The site on this target, a DUF4332 domain-containing protein from Bacteroidota, mixes acidic side chains with exposed leucine, proline and tryptophan. A binder has to cover the nonpolar groups without stranding the neighbouring charges away from water or a partner. The starting design is a 67-residue helical minibinder. All structures and outcomes here are computed, so each verdict reflects a predicted interface and no affinity has been measured.

Target: MTGKTTIQEVLLFPQMKPENVQKKDSAERYTEIGVPTEWVEPLQKLGYDMVDKLKGLNPNKLHQDLCGYNKKNKLGLANPTKEMVEQWCLDPWD

Starting binder: SMPDAVARTLKRLGLSRRVAKRIAIPAVIAYVNKYEPELKRLGFSDDMLFNIKRAMVKYIIRRVFGQ

Modelled complex:
């Protein structure tokens, strides 16, 4: 048995890139579609922890949920406009 | 029409799909919102208006990129 066989067995099982165990998208994925940095965490806390989850959402309901989140949690943010939320729901589509 | 005019302009500019969408989306939203009071009087819901916006954006991008 040659040492070549031992090394070859390691090389026959190429190291798969570790699965991305990230439970949520990075903030950059959201800011790329126009979400202000301060709204990334509220979106994720409301359950939209991947940008693709914005695809096909009802923007009127999302807008209401964000404004409610802002008030309930006393964030003191300027609420997004309805138009901004519509943009976020339109951008993830291809 | 507005969607065709936007598509011609974006095609002429040679923009990437991402940049073209970032321009087309606000243009469509503004256009449809300009007519929102009249459309609401005709019985269009907010959800129907959003679907129109979605369809117009998709149409524009298909005209620019052939998809």
């Amino acid at each position: 048995m040659t040492g070549k066989t031992t090394i070859q067995e390691v090389l026959l099982f190429p190291q798969m890139k570790p699965e991305n165990v990230q439970k949520k998208d990075s903030a950059e994925r959201y800011t790329e579609i126009g979400v202000p940095t301060e709204w990334v965490e509220p979106l994720q806390k409301l359950g939209y922890d991947m940008v693709d989850k914005l695809k096909g959402l009802n923007p009127n309901k999302l807008h209401q949920d964000l404004c409610g989140y802002n008030k309930k949690n006393k964030l003191g943010l300027a609420n997004p406009t309805k138009e901004m939320v519509e943009q976020w729901c339109l951008d993830p589509w291809d | 029409s507005m969607p065709d005019a936007v598509a011609r302009t974006l095609k002429r500019l040679g923009l990437s799909r991402r940049v073209a969408k970032r321009i087309a989306i606000p243009a469509v939203i503004a256009y449809v919102n300009k007519y929102e009071p009249e459309l609401k009087r005709l019985g269009f819901s907010d959800d129907m208006l959003f679907n129109i916006k979605r369809a117009m954006v998709k149409y524009i991008i298909r005209r620019v990129f052939g998809q």

In the starting model, the binder's second helix lays I25 and I29 against target Q87 and L90, while R18 and R22 form salt bridges with target E32 and D91, respectively. Its third helix places F50 against target P59, E86, L90 and W93. Every substitution is in the binder, and each variant is made from, and compared with, the best design so far.

## Variant 1: positions 33 and 54

Changing N to D at position 33 and R to M at position 54 is predicted to be damaging. Binder N33 had hydrogen-bonded to target E83, and R54 had rested against target L90 and W93. The variant cannot be placed reliably on the target. Aspartate lacks the amide hydrogen-bond donor and may repel E83, while methionine removes a positive charge near an acidic surface. Either could be responsible.

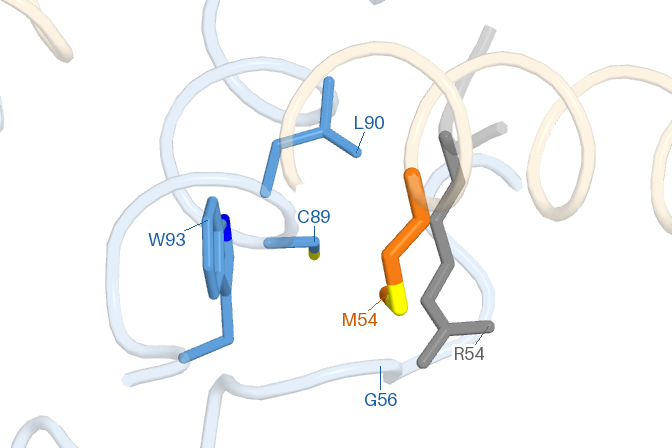
R to M at position 54 near target L90 and W93, with the old side chain gray, the new one orange and target residues blue. These views use one predicted model apiece and draw its polar contacts as dashes; some don't hold up in repeat predictions, and the text doesn't count them.

## Variant 2: positions 17 and 25

R to N at position 17, together with I to M at position 25, is also predicted to be damaging. Binder R17 had only grazed target D94, whereas I25 had sat against target Q87, L90 and D91. No dependable bound structure emerges. Flexible methionine may fit less snugly than branched isoleucine, though the lost charge could also matter.

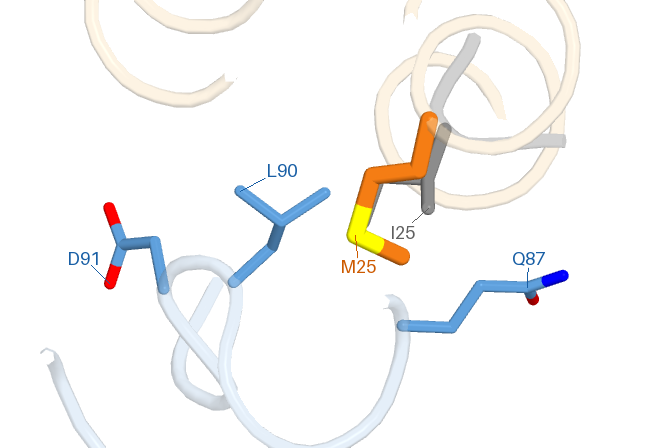
I to M at position 25, with target Q87, L90 and D91.

## Variant 3: positions 50 and 54

The pairing of F to Y at position 50 with R to Y at position 54 is predicted to be severely damaging. Both original third-helix residues had touched target L90 and W93, and the binding mode is now uncertain. A hydroxyl at 50 may be poorly accommodated near target P59 and L90, and a second ring one turn away could crowd the same patch.

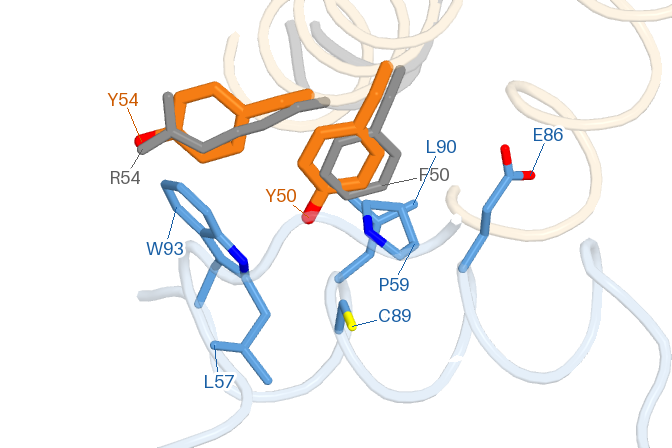
F to Y at position 50 and R to Y at position 54, with target P59, E86, L90 and W93.

## Variant 4: positions 19 and 57

Substituting V to T at position 19 and V to Y at position 57 is predicted to be advantageous, and this becomes the best design so far. Position 19 has no lasting target contact before or after. At 57, tyrosine reaches target L90, which the shorter valine had not. Elsewhere, binder D47 gains a hydrogen bond to target N60, and R22 loses contact with target I33. Extra cover for the leucine is a plausible explanation, although the tyrosine is not tested alone.

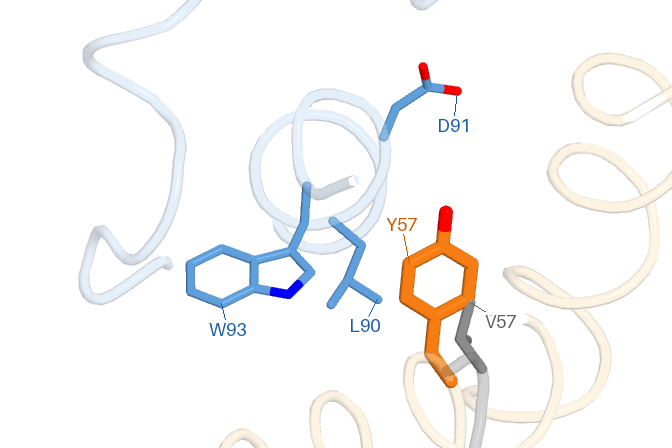
V to Y at position 57, with target L90, D91 and W93.

## Variant 5: positions 36 and 51

E to K at position 36 with N to E at position 51 is predicted to be tolerated, with essentially no change. Neither position engages the target consistently in either form, which may explain why their charges can vary. The pair is not carried forward.

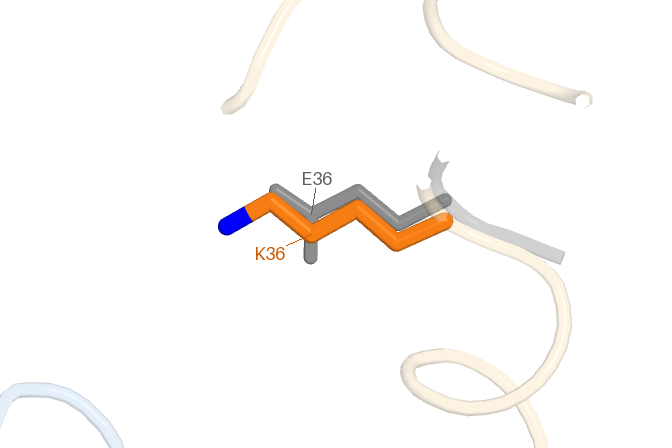
E to K at position 36, with no target residue near enough to draw.

## Variant 6: positions 47 and 58

A variant with D to M at position 47 and K to L at position 58 is predicted to be severely damaging. Binder D47 had hydrogen-bonded to target N58 and N60, and K58 had leaned on target W93. The new complex is too uncertain to assign contacts. Methionine cannot replace a carboxylate as a partner for the asparagines, and leucine lacks lysine's reach and charge, so both may contribute.

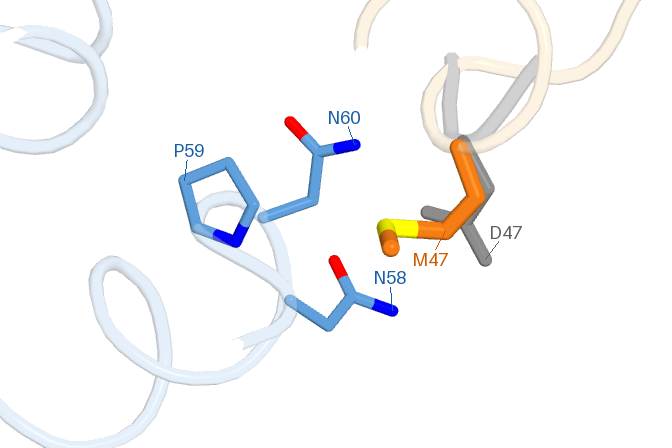
D to M at position 47, laid onto the earlier design's pose beside target N58, P59 and N60.

## Variant 7: positions 27 and 44

Introducing A to V at position 27 and F to L at position 44 is predicted to be advantageous, and both are carried forward. Neither the second-helix site at 27 nor the loop site at 44 steadily touches the target, before or after. Binder R18 now lies against target W93, while I25 loses contact with target D91. The binder's own packing may have shifted, but the contacts do not clearly explain the gain.

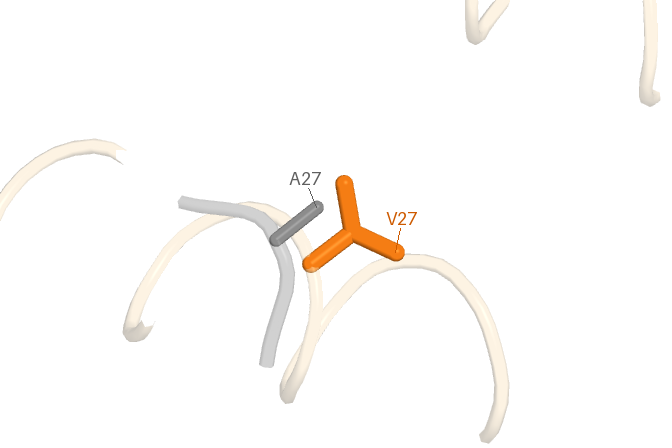
A to V at position 27, with no target residue within drawing range.

## Variant 8: positions 18 and 29

Combining R to K at position 18 with I to R at position 29 is predicted to be severely damaging. Binder R18 had rested on target W93, but lysine merely brushes target E32. I29 had spanned target E83, E86, Q87 and L90; arginine keeps E83 and forms a salt bridge with E86, but leaves Q87 and L90.

Binder K21 gains a hydrogen bond to the target's W93 backbone, while the links from binder N33 to target E83 and binder D46 to target K82 disappear. A new salt bridge apparently cannot offset the lost packing and polar contacts.

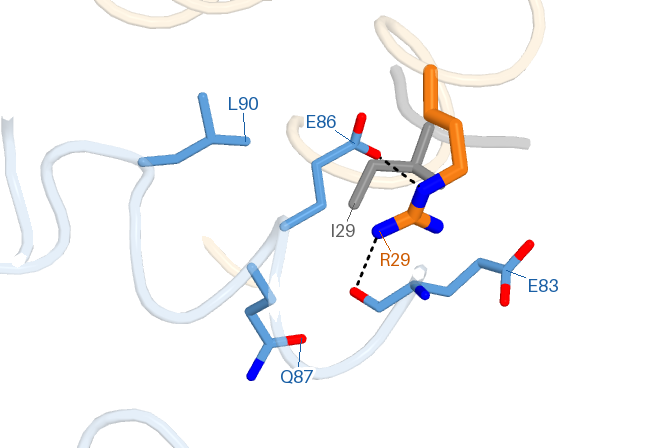
I to R at position 29, with target E83, E86, Q87 and L90.

## Variant 9: positions 37 and 51

P to D at position 37, made alongside N to E at position 51, is predicted to be advantageous, and the variant becomes the best design so far. Neither site has a steady target contact in either form, but binder K21 gains a hydrogen bond to the backbone of target W93. Replacing proline restores a backbone NH and could relax the second helix. E51 brought no gain in variant 5, which hints at position 37, although the partner substitution and background differ.

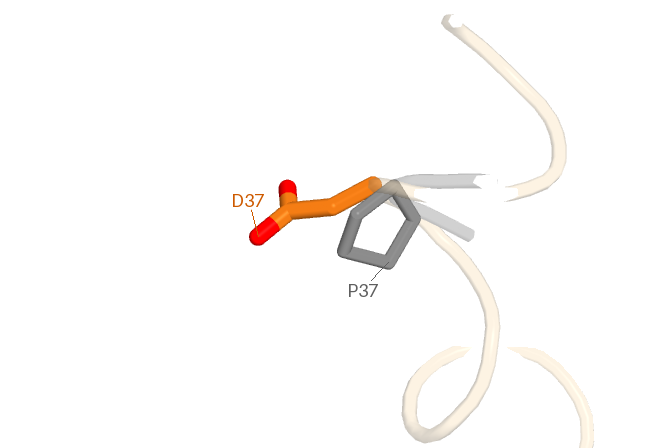
P to D at position 37, with no target residue close enough to show.

## Variant 10: positions 9 and 20

Changing T to I at position 9 and A to T at position 20 is predicted to be severely damaging. Neither original residue, in the first and second helices respectively, had a steady target contact, yet the variant has no reliable bound arrangement. The contacts offer no explanation; disturbed packing within the binder is one possibility.

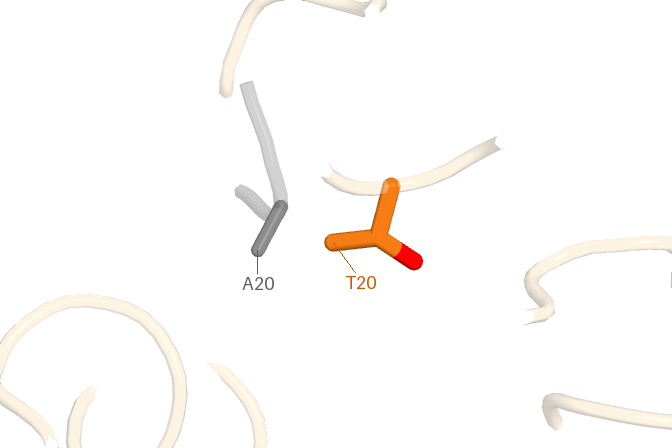
A to T at position 20, laid onto the earlier design's pose, with no target residue near enough to draw.

## Variant 11: positions 9 and 48

When T to I at position 9 is paired with M to F at position 48, the combination is predicted to be tolerated, with no real gain, and is not kept. Both sites remain without steady target contacts, although binder E36 acquires a salt bridge with target K82. Because I9 is accommodated here, suspicion for variant 10 falls on T20, whose branched side chain may not fit where alanine does.

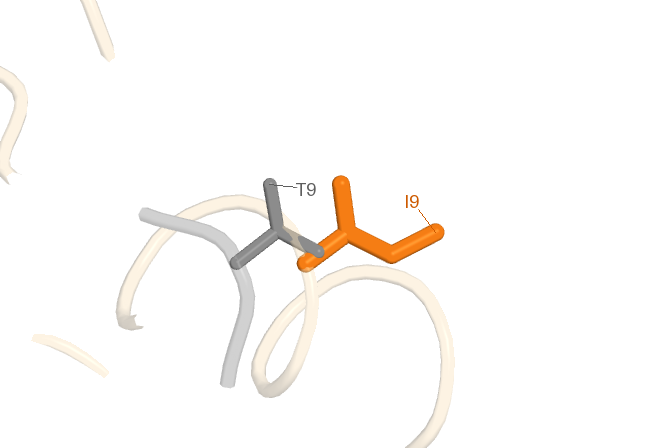
T to I at position 9, with no target residue in drawing range.

## Variant 12: positions 36 and 48

E to K at position 36 plus M to F at position 48 is predicted to be neutral, so the best design so far stands. Neither residue holds a target contact before or after. Binder I25 regains target D91, R54 regains target W93, and Y57 moves its hydrogen bond from the target's D91 backbone to that of W93. These rearrangements bring no evident net benefit.

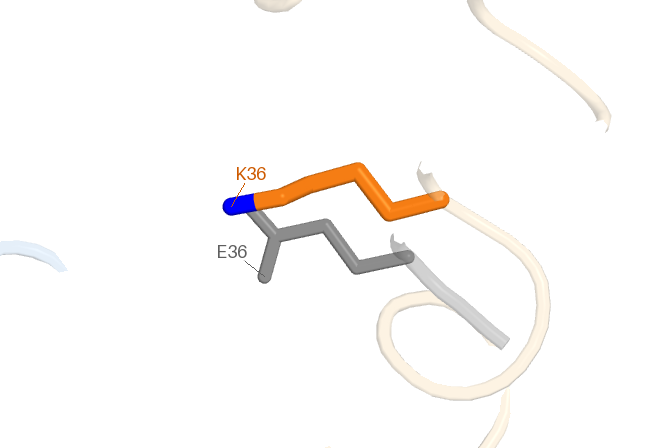
E to K at position 36, with no target residue close enough to appear.

## Variant 13: positions 7 and 36

Making A to V at position 7 with E to K at position 36 is predicted to be tolerated, leaving the design about level, and neither is retained. Both positions stay free of lasting target contacts. Binder I25 touches target D91, and R54 and K58 touch target W93, but Y57 loses its hydrogen bond to the target's D91 backbone. Additional contacts evidently need not make a better design.

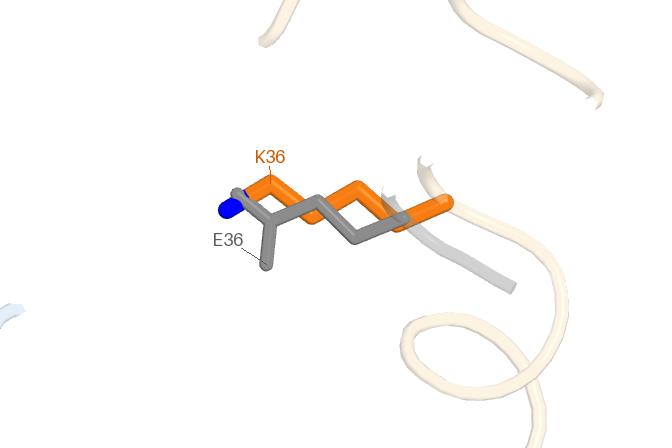
E to K at position 36, again with no target residue near enough to show.

## Variant 14: positions 33 and 54

N to Y at position 33 combined with R to N at position 54 is predicted to be severely damaging. Binder N33 had hydrogen-bonded to target E83, and R54 had lain along target L90; the variant's placement is unresolved. Tyrosine may be too bulky to reproduce that bond, and asparagine too short to cover the leucine. As in variant 1, the two effects cannot be separated.

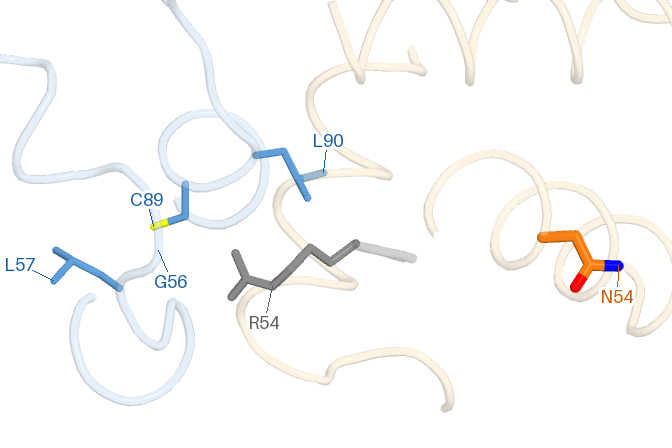
R to N at position 54, laid onto the earlier design's pose near target L57, C89 and L90.

## Variant 15: positions 18 and 50

Substituting R to L at position 18 and F to V at position 50 is predicted to be severely damaging. Binder R18 had formed a salt bridge with target E32 and rested on target W93, whereas leucine only skims target P92. F50 had contacted target P59, E86, C89 and L90, of which valine keeps just P59, suggesting it is too small for this surface.

Binder R54 gains a hydrogen bond to the target's L57 backbone, but D46 loses its backbone hydrogen bond to target N60, and Y57 leaves target L90.

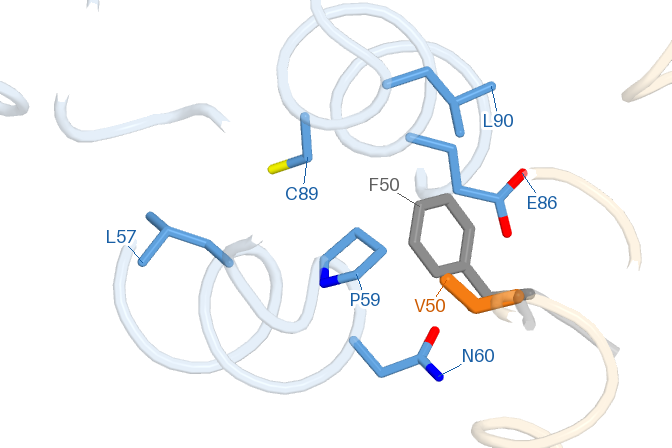
F to V at position 50, with target P59, E86, C89 and L90.

## Variant 16: positions 22 and 54

The combination of R to K at position 22 and R to G at position 54 is predicted to be damaging. Binder R22 had hydrogen-bonded to the backbone of target E32, which lysine scarcely reaches. Glycine retains only a trace of R54's contact with target L90 and may also loosen the helix. Although binder I25 regains target D91, K21 loses its bond to the target's W93 backbone, and D46 loses target N60 and K82. Keeping the charge at 22 does not preserve its hydrogen bond in this variant.

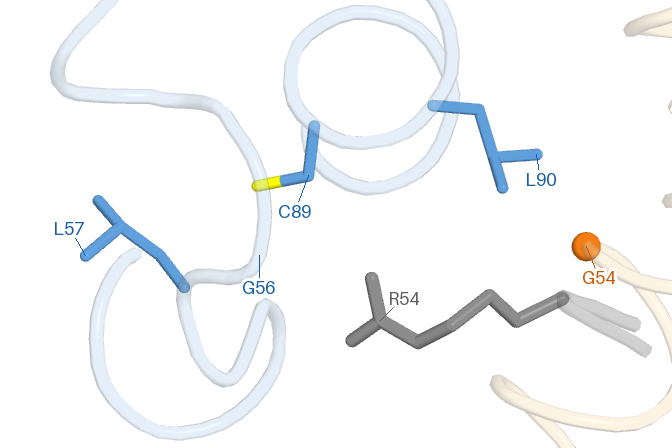
R to G at position 54, with target L57, C89 and L90.

## Variant 17: positions 50 and 57

F to K at position 50, accompanied by Y to W at position 57, is predicted to be severely damaging. Both original rings had covered target L90, and binder Y57 had also hydrogen-bonded to the target's D91 backbone. No trustworthy complex results. Lysine puts a charge on a largely nonpolar patch, while tryptophan is larger than tyrosine and lacks its hydroxyl. The variants at 50 all fit a preference for a nonpolar ring, though none isolates it.

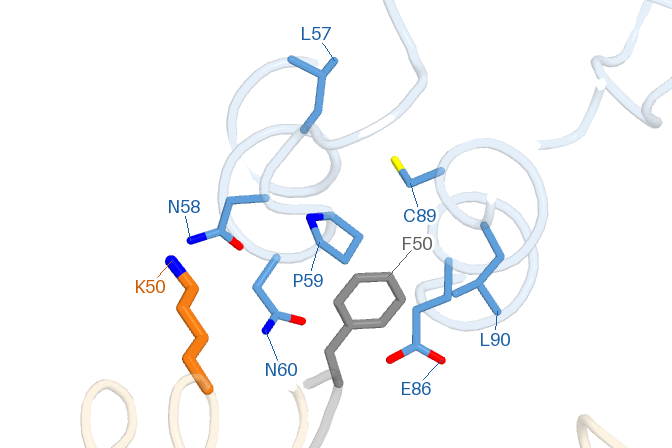
F to K at position 50, laid onto the earlier design's pose among target P59, E86, C89 and L90.

## Variant 18: positions 18 and 29

Changing R to N at position 18 and I to P at position 29 is predicted to be severely damaging. Asparagine keeps neither of R18's contacts, with target E32 and W93. Proline touches target L90 but gives up target E83, E86 and Q87, and may distort the second helix. Binder K21 trades its salt bridge with target D91 and its bond to the target's W93 backbone for contact with target P92, and N33 releases target E83.

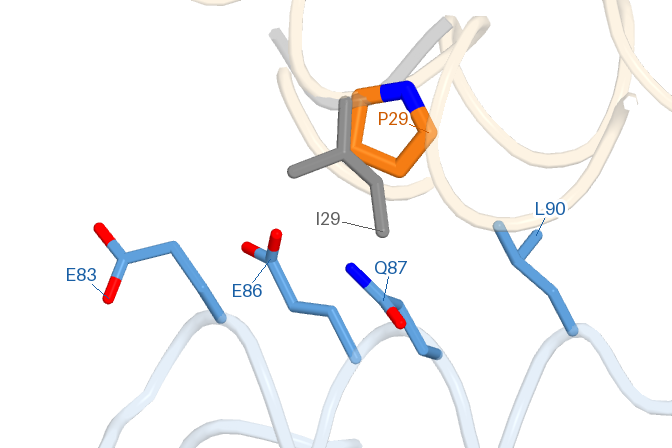
I to P at position 29, with target E83, E86, Q87 and L90.

## What the predictions favor

The best design overall is variant 9, which carries T19, V27, D37, L44, E51 and Y57. It is predicted to be far better than the start, and its interface is modelled with confidence.

Final binder: SMPDAVARTLKRLGLSRRTAKRIAIPVVIAYVNKYEDELKRLGLSDDMLFEIKRAMYKYIIRRVFGQ

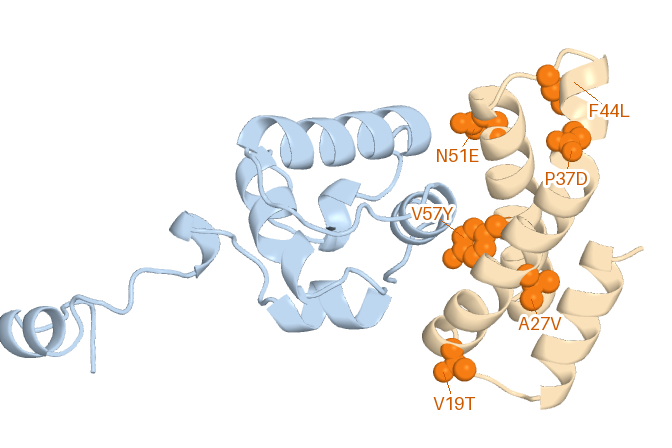
The whole final complex, with the target pale blue, the binder pale orange and side chains that differ from the start as orange spheres.

The predictions favor close packing around target L90. The binder supplies branched nonpolar side chains at I25 and I29, a nonpolar ring at F50, a long side chain at R54, and a tyrosine at 57 that also hydrogen-bonds to the target's D91 backbone.

Around this patch, they favor matched polar partners. Binder R18 and R22 engage target E32, with R18 also resting on target W93, and K21 pairs with target D91 and D94. Binder N33 bonds to target E83, K53 pairs with target E86, D46 pairs with target K82, and D47 bonds to target N58 and N60.

Because substitutions come in pairs, position-specific advice remains an inference. The models argue against shrinking F50 or making it polar, placing charge or proline at 29, replacing the interface arginines at 18, 22 and 54, removing the hydrogen-bonding groups at 33 and 47, and probably enlarging A20. Positions 7, 9, 36 and 48 tolerate some change, and substitutions with no direct target contact can still improve the predicted interface.